# Designing an antibody Fv against BolA

The target is the bacterial DNA-binding transcriptional regulator BolA: MSTTAELPTTAALEAVLREKLAPTELEVIDESAAHAGHSGANAAGYGTHFRVRIASPMFDGNPRVARHRLVYDALQVFIAQGLHAIAIEVL

The starting Fv, numbered sequentially along each chain, is: VH: EVQLVESGGGLVQPGRSLRLSCTASGFTFSAYTMSWVRQAPGKGLEWVAEIESKADSYHTEYAESVKGRFTISRDDSKSIVYLQMNSLRTEDTALYYCTREEDYFIFGRPKLFSYMLVWGKGTTVTVSS VL: DIQMTQSPSSVSASVGDRVTITCRASQSISDDLNWYQQKPGKAPKLLIYAADELQSGVPSRFSGSGSGTDFTLTISSLQPEDFASYFCQQSVTYPYTFGGGTKVEME

This is the structural model for those sequences.
């Protein structure tokens, strides 16, 4: 059992999003390789730039910025591990 | 593959109407804000209109130059965005692009950043007497 | 409306040159500034958003800087495929106005 933090993975992001937002649809895509050499990139080429495609009942009644904020806040735990940016699709 | 394909352009006389269509494919259309941007021959880019997703009640915004004459709409079941252009003027002559907005967060800069990521090839509207 | 003023309107340059394009907003737009590249007969392509963040797949020779009203796009070593027109755009308030463009041409 690993207790050591590693670079963020799609599986790790998915687990946190499922726990915090109870999504009815969820897909996390690591787009980091396409950002090689960019701000926030790393030598490993993963774990920095993601796309999150998500539907959640927690979004009901919330405007766009607030829905995106819920996703952003859920993923704050990954900042120390090098998460730089996310694109969000609210399904 | 993400695609936007515009159609409906043509040559029309001033005062007439045209309806542009933009057919989207390869993404969840209903999740995105869609826009029209135009470019007059040999000129720069001009934002024209946008329509937000169903989750934002299909809210629309228009450039002042087209307000009252143009109407943006969408049909999520067909993945089409429309631009109804009434009372056309010669200064409306342009290549009209359909665009999809992207929403992006950067950790450490806690606000939403938006930009036009996906563009169609455009459809030409010529308004000439 | 927020007016976006680009300069220069055109620049002649050679492969390998450092090219700098500026964009000024008529009022503060914080860091809500995007840069697009457009080649003749093609749709615009996003290069930079949030003033300094490179879009996926954009070469690192492109960089952006600035905040508030004054912004710069820099190409550190011009390549043959970089001859194009460049447009800034503010995305803070409607209408989302573009700058007038800068044409980068082969000397």
């Amino acid at each position: 059992m690993s207790t050591t933090a590693e670079l963020p993975t799609t599986a790790a992001l998915e687990a946190v999003l499922r726990e915090k937002l109870a999504p009815t649809e969820l897909e996390v895509i690591d787009e980091s390789a396409a950002h090689a050499g960019h701000s926030g990139a790393n030598a490993a080429g993963y774990g920095t730039h993601f796309r999150v495609r998500i539907a959640s009942p927690m979004f009901d009644g919330n405007p766009r910025v607030a829905r995106h904020r819920l996703v952003y806040d859920a993923l704050q735990v990954f900042i120390a591990q090098g998460l730089h940016a996310i694109a969000i699709e609210v399904l | 593959e993400v695609q936007l394909v515009e159609s409906g352009g043509g040559l029309v006389q001033p005062g007439r109407s045209l309806r542009l269509s933009c057919t989207a494919s390869g993404f969840t259309f209903s999740a995105y804000t869609m826009s029209w941007v135009r470019q007059a021959p040999g000129k720069g880019l001009e934002w024209v209109a946008e329509i937000e997703s169903k989750a934002d009640s299909y809210h629309t915004e228009y450039a002042e130059s087209v307000k009252g004459r143009f109407t943006i709409s969408r049909d999520d079941s067909k993945s089409i965005v429309y631009l109804q252009m009434n009372s056309l003027r010669t200064e409306d002559t342009a290549l009209y692009y359909c665009t999809r907005e992207e929403d992006y967060f950067i950790f450490g800069r806690p606000k939403l950043f938006s930009y036009m990521l996906v563009w169609g090839k455009g459809t030409t509207v010529t308004v000439s007497s | 409306d927020i007016q976006m003023t680009q300069s220069p309107s055109s620049v002649s340059a050679s492969v390998g040159d450092r090219v700098t394009i500026t964009c000024r907003a008529s009022q503060s737009i914080s860091d809500d500034l995007n840069w697009y590249q457009q080649k003749p007969g093609k749709a615009p392509k996003l290069l930079i958003y949030a003033a300094d963040e490179l879009q996926s797949g954009v070469p690192s020779r492109f960089s952006g800087s600035g905040s508030g009203t004054d912004f710069t796009l820099t190409i550190s070593s011009l390549q043959p495929e970089d001859f194009a027109s460049y447009f800034c755009q503010q995305s803070v308030t409607y209408p989302y106005t573009f700058g007038g463009g800068t044409k980068v041409e082969m000397e």

All structures and effects on binding here are computed predictions, plausible but not measured.

## The rim and the heavy-chain CDR3 loop

What happens with heavy-chain Y32N and light-chain S56T, when Y32 hydrogen-bonds to target E89 and S56 rests against target H35? The pair is predicted to be tolerated. N32 loses steady contact while T56 gains a hydrogen bond to H35, perhaps an even trade. The starting Fv remains the reference, the design that edits are made on and compared with.

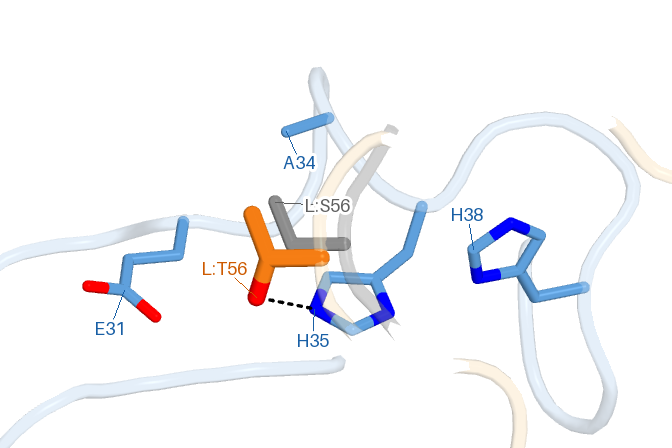
Light-chain S56T near target A34, H35 and H38, with the old side chain gray, the new one orange and target residues blue. These views use one predicted model apiece and draw its polar contacts as dashes; the discussion ignores those that don't recur across predictions.

What if light-chain S56T comes instead with heavy-chain I106S, where isoleucine only grazes target Y72, H84 and A85? This design is predicted to bind more weakly. Serine grazes the same residues, but the backbone of heavy-chain G108 loses its hydrogen bond to Y72. Since S56T was tolerated before, the likelier cause is serine, which may support the loop's shape less well.

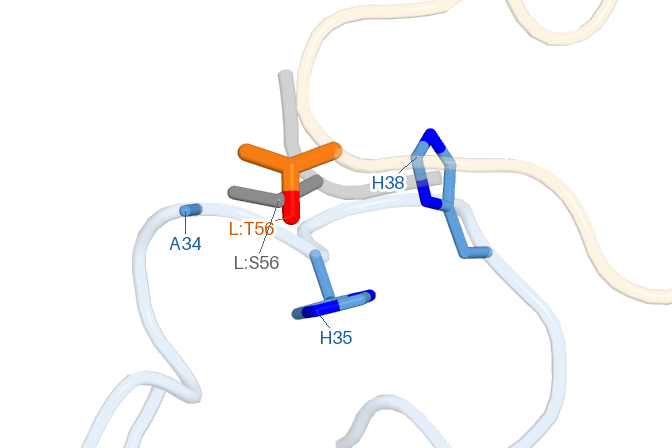
Light-chain S56T beside target A34, H35 and H38.

How do aromatic rings fare in heavy-chain I106W/P110Y, given that P110 touches target Y72 and hydrogen-bonds through its backbone to R69? Predicted binding hardly changes. W106 meets target H84 and Y110 engages R69 and Y72, but losses elsewhere may cancel these gains.

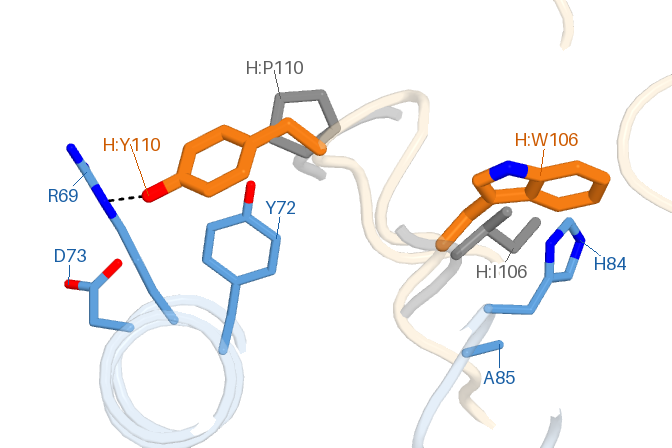
Heavy-chain I106W/P110Y with target R69, Y72, H84 and A85.

Heavy-chain F107 sits in a largely hydrophobic target pocket lined by Y72, L75, Q76, I79 and L83 through I86, while heavy-chain L112 touches target H68. What does F107W/L112I do? It is predicted to be damaging. I112 adds target V65, but W107 loses A85 and I86, and nearby backbone hydrogen bonds disappear. The larger ring may displace the loop.

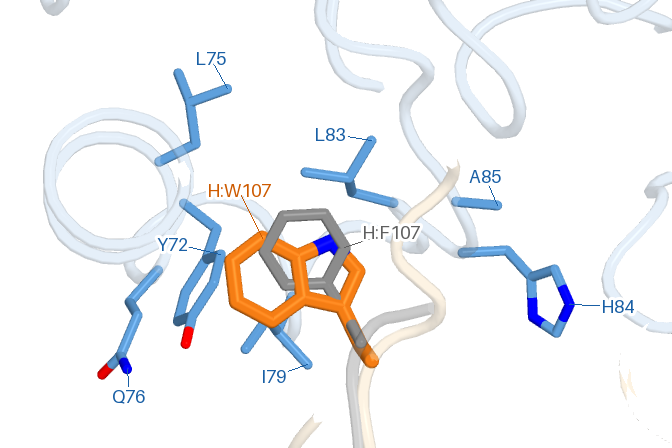
Heavy-chain F107W among target Y72, L75, I79, L83 and H84.

What about heavy-chain P110K alone, replacing the proline that meets target R69 and Y72? The edit is predicted to be advantageous and becomes part of the reference. K110 has no steady contact, though heavy-chain D56 gains a salt bridge to target R64 and other contacts shift. Removing the rigid proline may let the loop resettle.

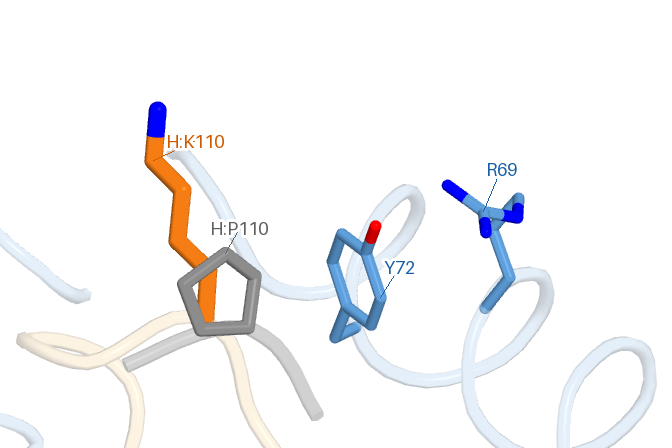
Heavy-chain P110K near target R69 and Y72.

## The hydrophobic pocket and the neighboring strand

What follows from heavy-chain A55L/F107M, where the A55 backbone hydrogen-bonds to target R67 and F107 occupies the pocket? The design is predicted to bind more tightly, and both edits carry forward. L55 lies against target R67 and V90, while M107 keeps most pocket contacts and the backbone bond to H84. Added leucine packing or methionine's flexibility could be responsible.

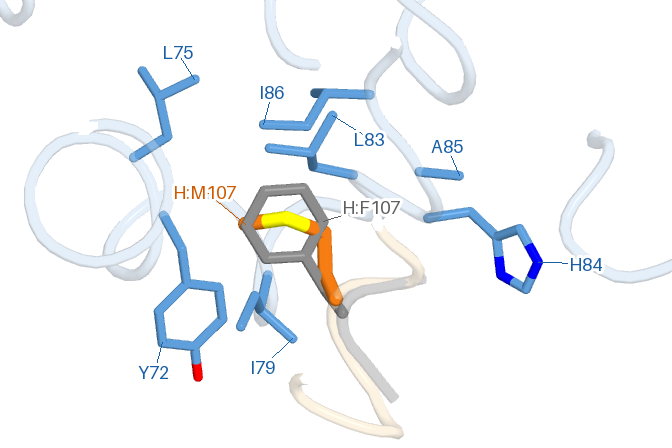
Heavy-chain F107M among target Y72, L75, I79, L83 and H84.

Heavy-chain Y104 covers target H49 and A85 through A87, and heavy-chain F105 touches target H68 and Y72. How does Y104V/F105I compare? It is predicted to be advantageous, giving a new reference. V104 touches only A87, while I105 adds target I88 and keeps the backbone bond to I86. Both are beta-branched, which may favor an extended backbone alongside the target strand.

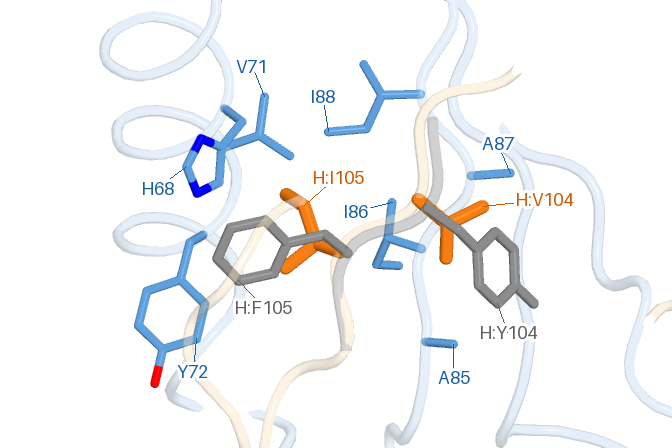
Heavy-chain Y104V/F105I with target H68, Y72, I86, A87 and I88.

With V104 on target A87 and K110 now against target Y72, what does heavy-chain V104I/K110L bring? Weaker binding is predicted. I104 spreads across A85 through A87 and L110 still touches Y72, but heavy-chain M107 loses target L75. The extra packing may come at the expense of fit in the pocket.

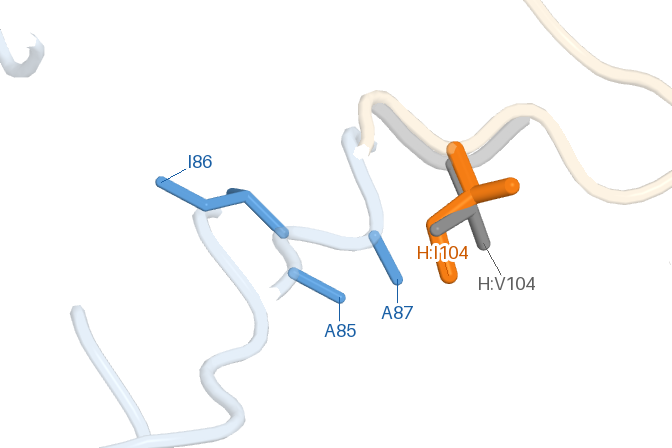
Heavy-chain V104I beside target A85, I86 and A87.

Heavy-chain D103 forms a salt bridge with target R64, and light-chain L54 touches target H38. What if they undergo D103V and L54E together? These edits are predicted to be tolerated, leaving the reference unchanged. V103 keeps the backbone bond to target I88, and E54 adds hydrogen bonds to target H35 and S39. Heavy-chain E101 now pairs with R64, possibly compensating.

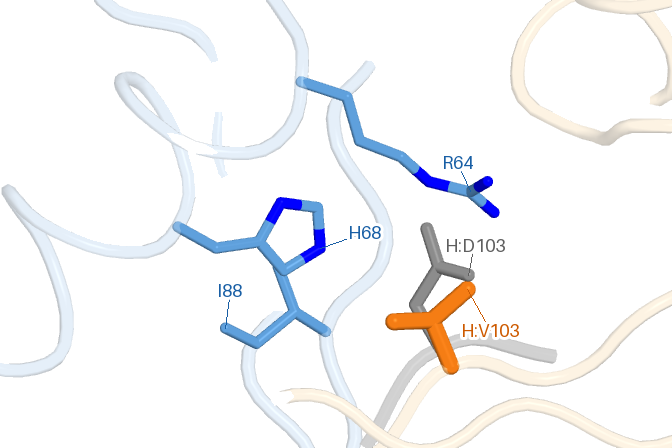
Heavy-chain D103V with target R64, H68 and I88.

Does heavy-chain M116L matter, at a position without steady target contact? It is predicted to be neutral and is not kept. Leucine also stays clear of the target, which probably explains the result.

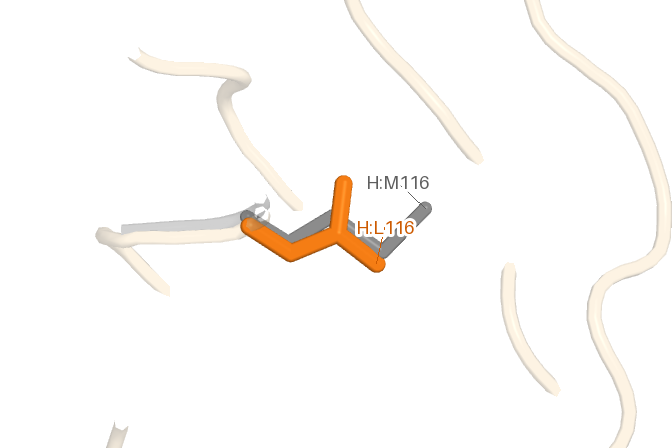
Heavy-chain M116L, with no target residue close enough to draw.

What does heavy-chain I105Q do where isoleucine nestles against target H68, Y72 and I88? This edit is predicted to be damaging. Glutamine keeps the backbone bond to target I86 but loses H68, and heavy-chain M107 slips off L75. A polar amide probably suits this hydrophobic surface poorly.

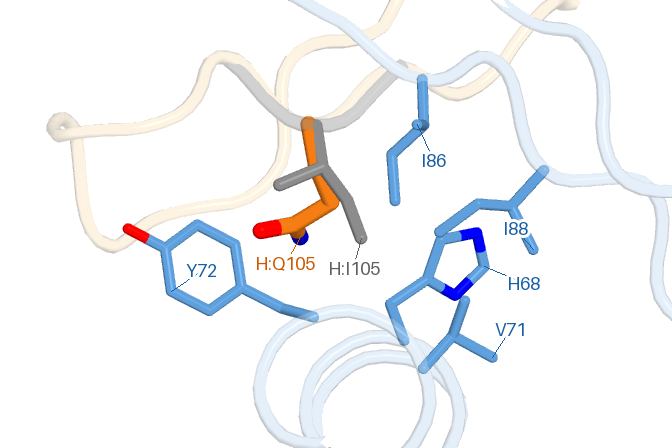
Heavy-chain I105Q among target H68, Y72, I86 and I88.

## Around the target's arginines

Heavy-chain T33 only brushes target R64, so what comes of T33Y? It is predicted to be tolerated, and the reference stands. The ring lies against R64, but that contact apparently adds little.

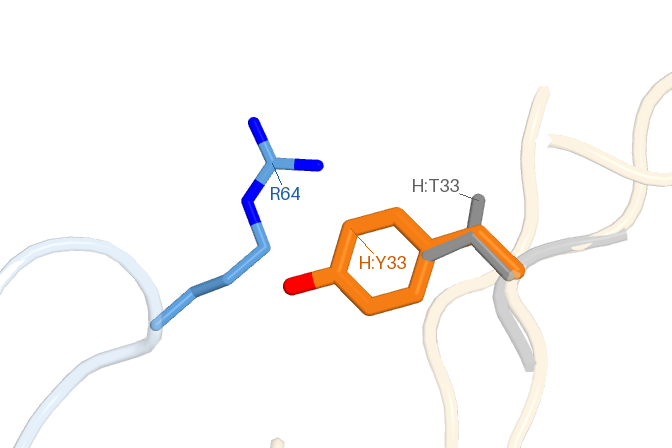
Heavy-chain T33Y next to target R64.

What about heavy-chain E102W/I105W, replacing a salt bridge to target R51 and the isoleucine against H68, Y72 and I88? The design is predicted to bind far more weakly. W102 rests on target R51 and A87, while W105 reaches R69 and loses I88. Lost charge pairing and excess bulk may both contribute.

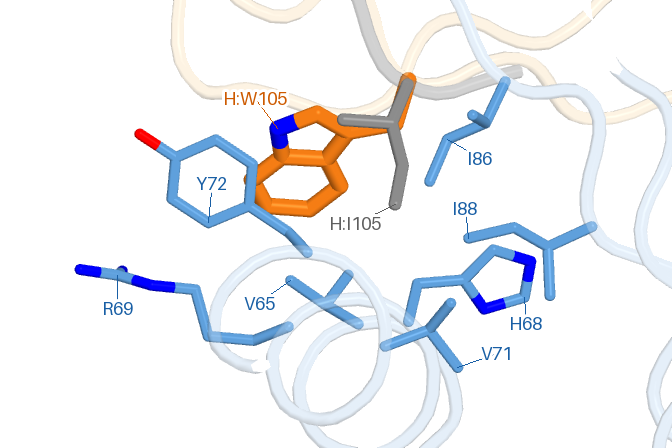
Heavy-chain I105W among target H68, R69, Y72, I86 and I88.

In the reference, heavy-chain E52 forms a salt bridge with target R64 and heavy-chain M107 fills the pocket. How does E52R/M107F fare? It is predicted to be severely damaging. R52 has no steady contact, F107 barely reaches the target, and light-chain contacts with target A34, H35 and H38 are lost. Phenylalanine fitted the pocket earlier, so repulsion between R52 and R64 may be shifting the whole pose.

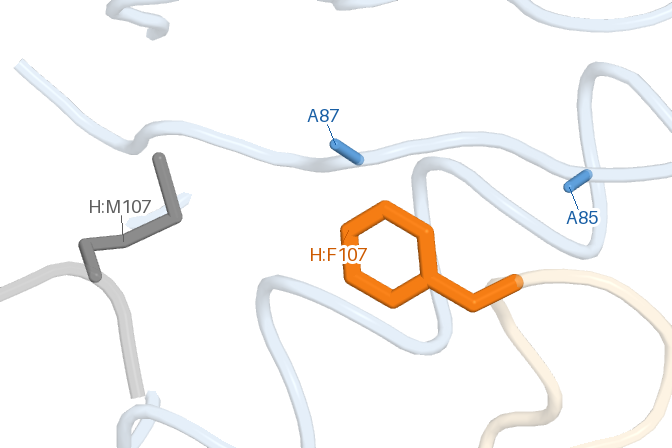
Heavy-chain M107F near target A85 and A87, with the old binder laid onto the new pose.

What happens with heavy-chain D56R/D103L, when both aspartates pair with target R64 and D56 also pairs with R67? Binding is predicted to weaken. L103 touches R64 without a salt bridge, and R56 puts positive charge near R67. Because a design with D103V was tolerated, the charge reversal is the stronger suspect.

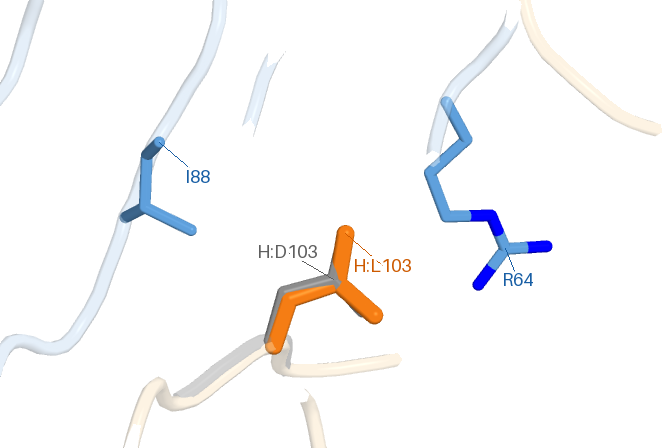
Heavy-chain D103L beside target R64 and I88.

## The surfaces around target H84

How does heavy-chain T33S/M107V behave, shrinking both the threonine near target R64 and the methionine in the pocket? Much weaker binding is predicted. S33 gains a hydrogen bond to R64, but V107 loses target Y72 and L75 while keeping I79, L83 and H84. Valine is probably too short to span the pocket.

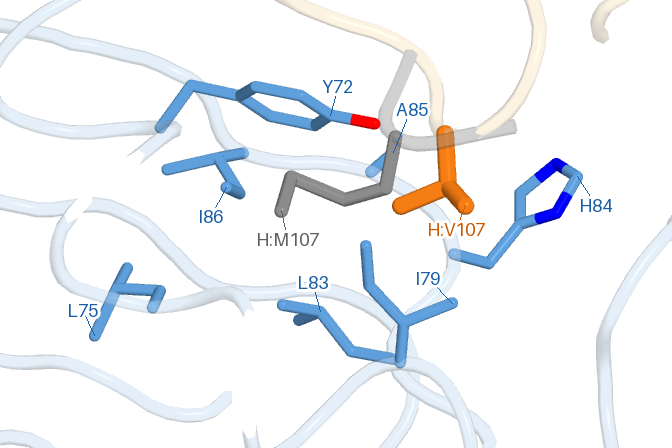
Heavy-chain M107V among target Y72, L75, I79, L83 and H84.

Heavy-chain L117 has no steady target contact, while light-chain E53 touches and hydrogen-bonds to target H84. What do L117Q and E53H do together? They are predicted to be damaging. H53 keeps both interactions and Q117 stays off the target, so the contacts do not explain the result.

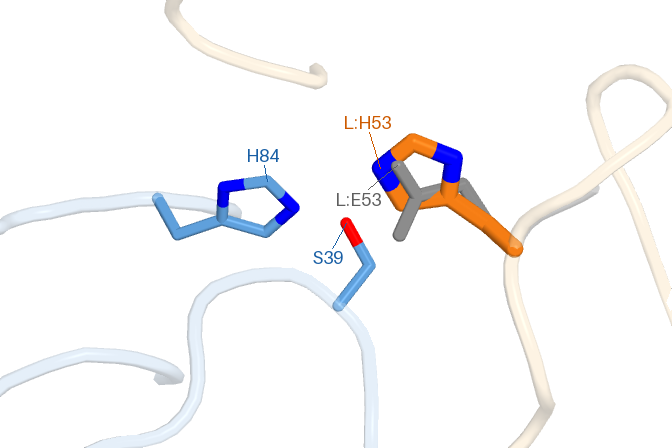
Light-chain E53H near target S39 and H84.

And what does light-chain E53T do alone, at that same contact with target H84? This design is predicted to bind more weakly. Threonine makes no steady contact, and the backbone of light-chain L54 loses its bond to target H38. The shorter side chain probably cannot reach H84.

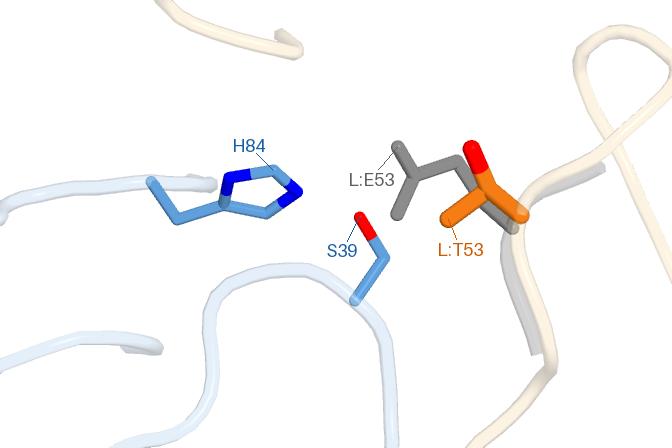
Light-chain E53T near target S39 and H84.

## The whole interface

The best design carries heavy-chain A55L/Y104V/F105I/F107M/P110K and is predicted to bind far more tightly than the start, with a confidently modelled interface: VH: EVQLVESGGGLVQPGRSLRLSCTASGFTFSAYTMSWVRQAPGKGLEWVAEIESKLDSYHTEYAESVKGRFTISRDDSKSIVYLQMNSLRTEDTALYYCTREEDVIIMGRKKLFSYMLVWGKGTTVTVSS VL: DIQMTQSPSSVSASVGDRVTITCRASQSISDDLNWYQQKPGKAPKLLIYAADELQSGVPSRFSGSGSGTDFTLTISSLQPEDFASYFCQQSVTYPYTFGGGTKVEME

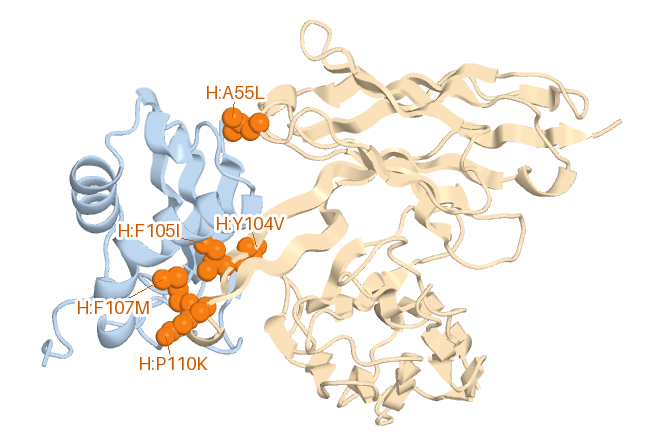
The final complex, with the target pale blue, the binder pale orange and side chains that differ from the start as orange spheres.

The predictions favor a heavy-chain CDR3 whose backbone at positions 103, 105 and 107 pairs with target I88, I86 and H84. Heavy-chain 107 does best with a hydrophobic side chain long enough to span the pocket, such as methionine, alongside compact, branched V104 and I105. Lysine is preferred to proline at heavy-chain 110, the only gain traced to a single edit.

Around this core, the predictions favor acidic heavy-chain residues at 52, 56 and 102 facing target R64, R67 and R51, heavy-chain leucine at 55 against R67, and light-chain glutamate at 53 reaching target H84. In the heavy chain, they argue against positive charge at 52 or 56, glutamine or tryptophan at 105, and valine or tryptophan at 107, although most of these warnings come from paired edits.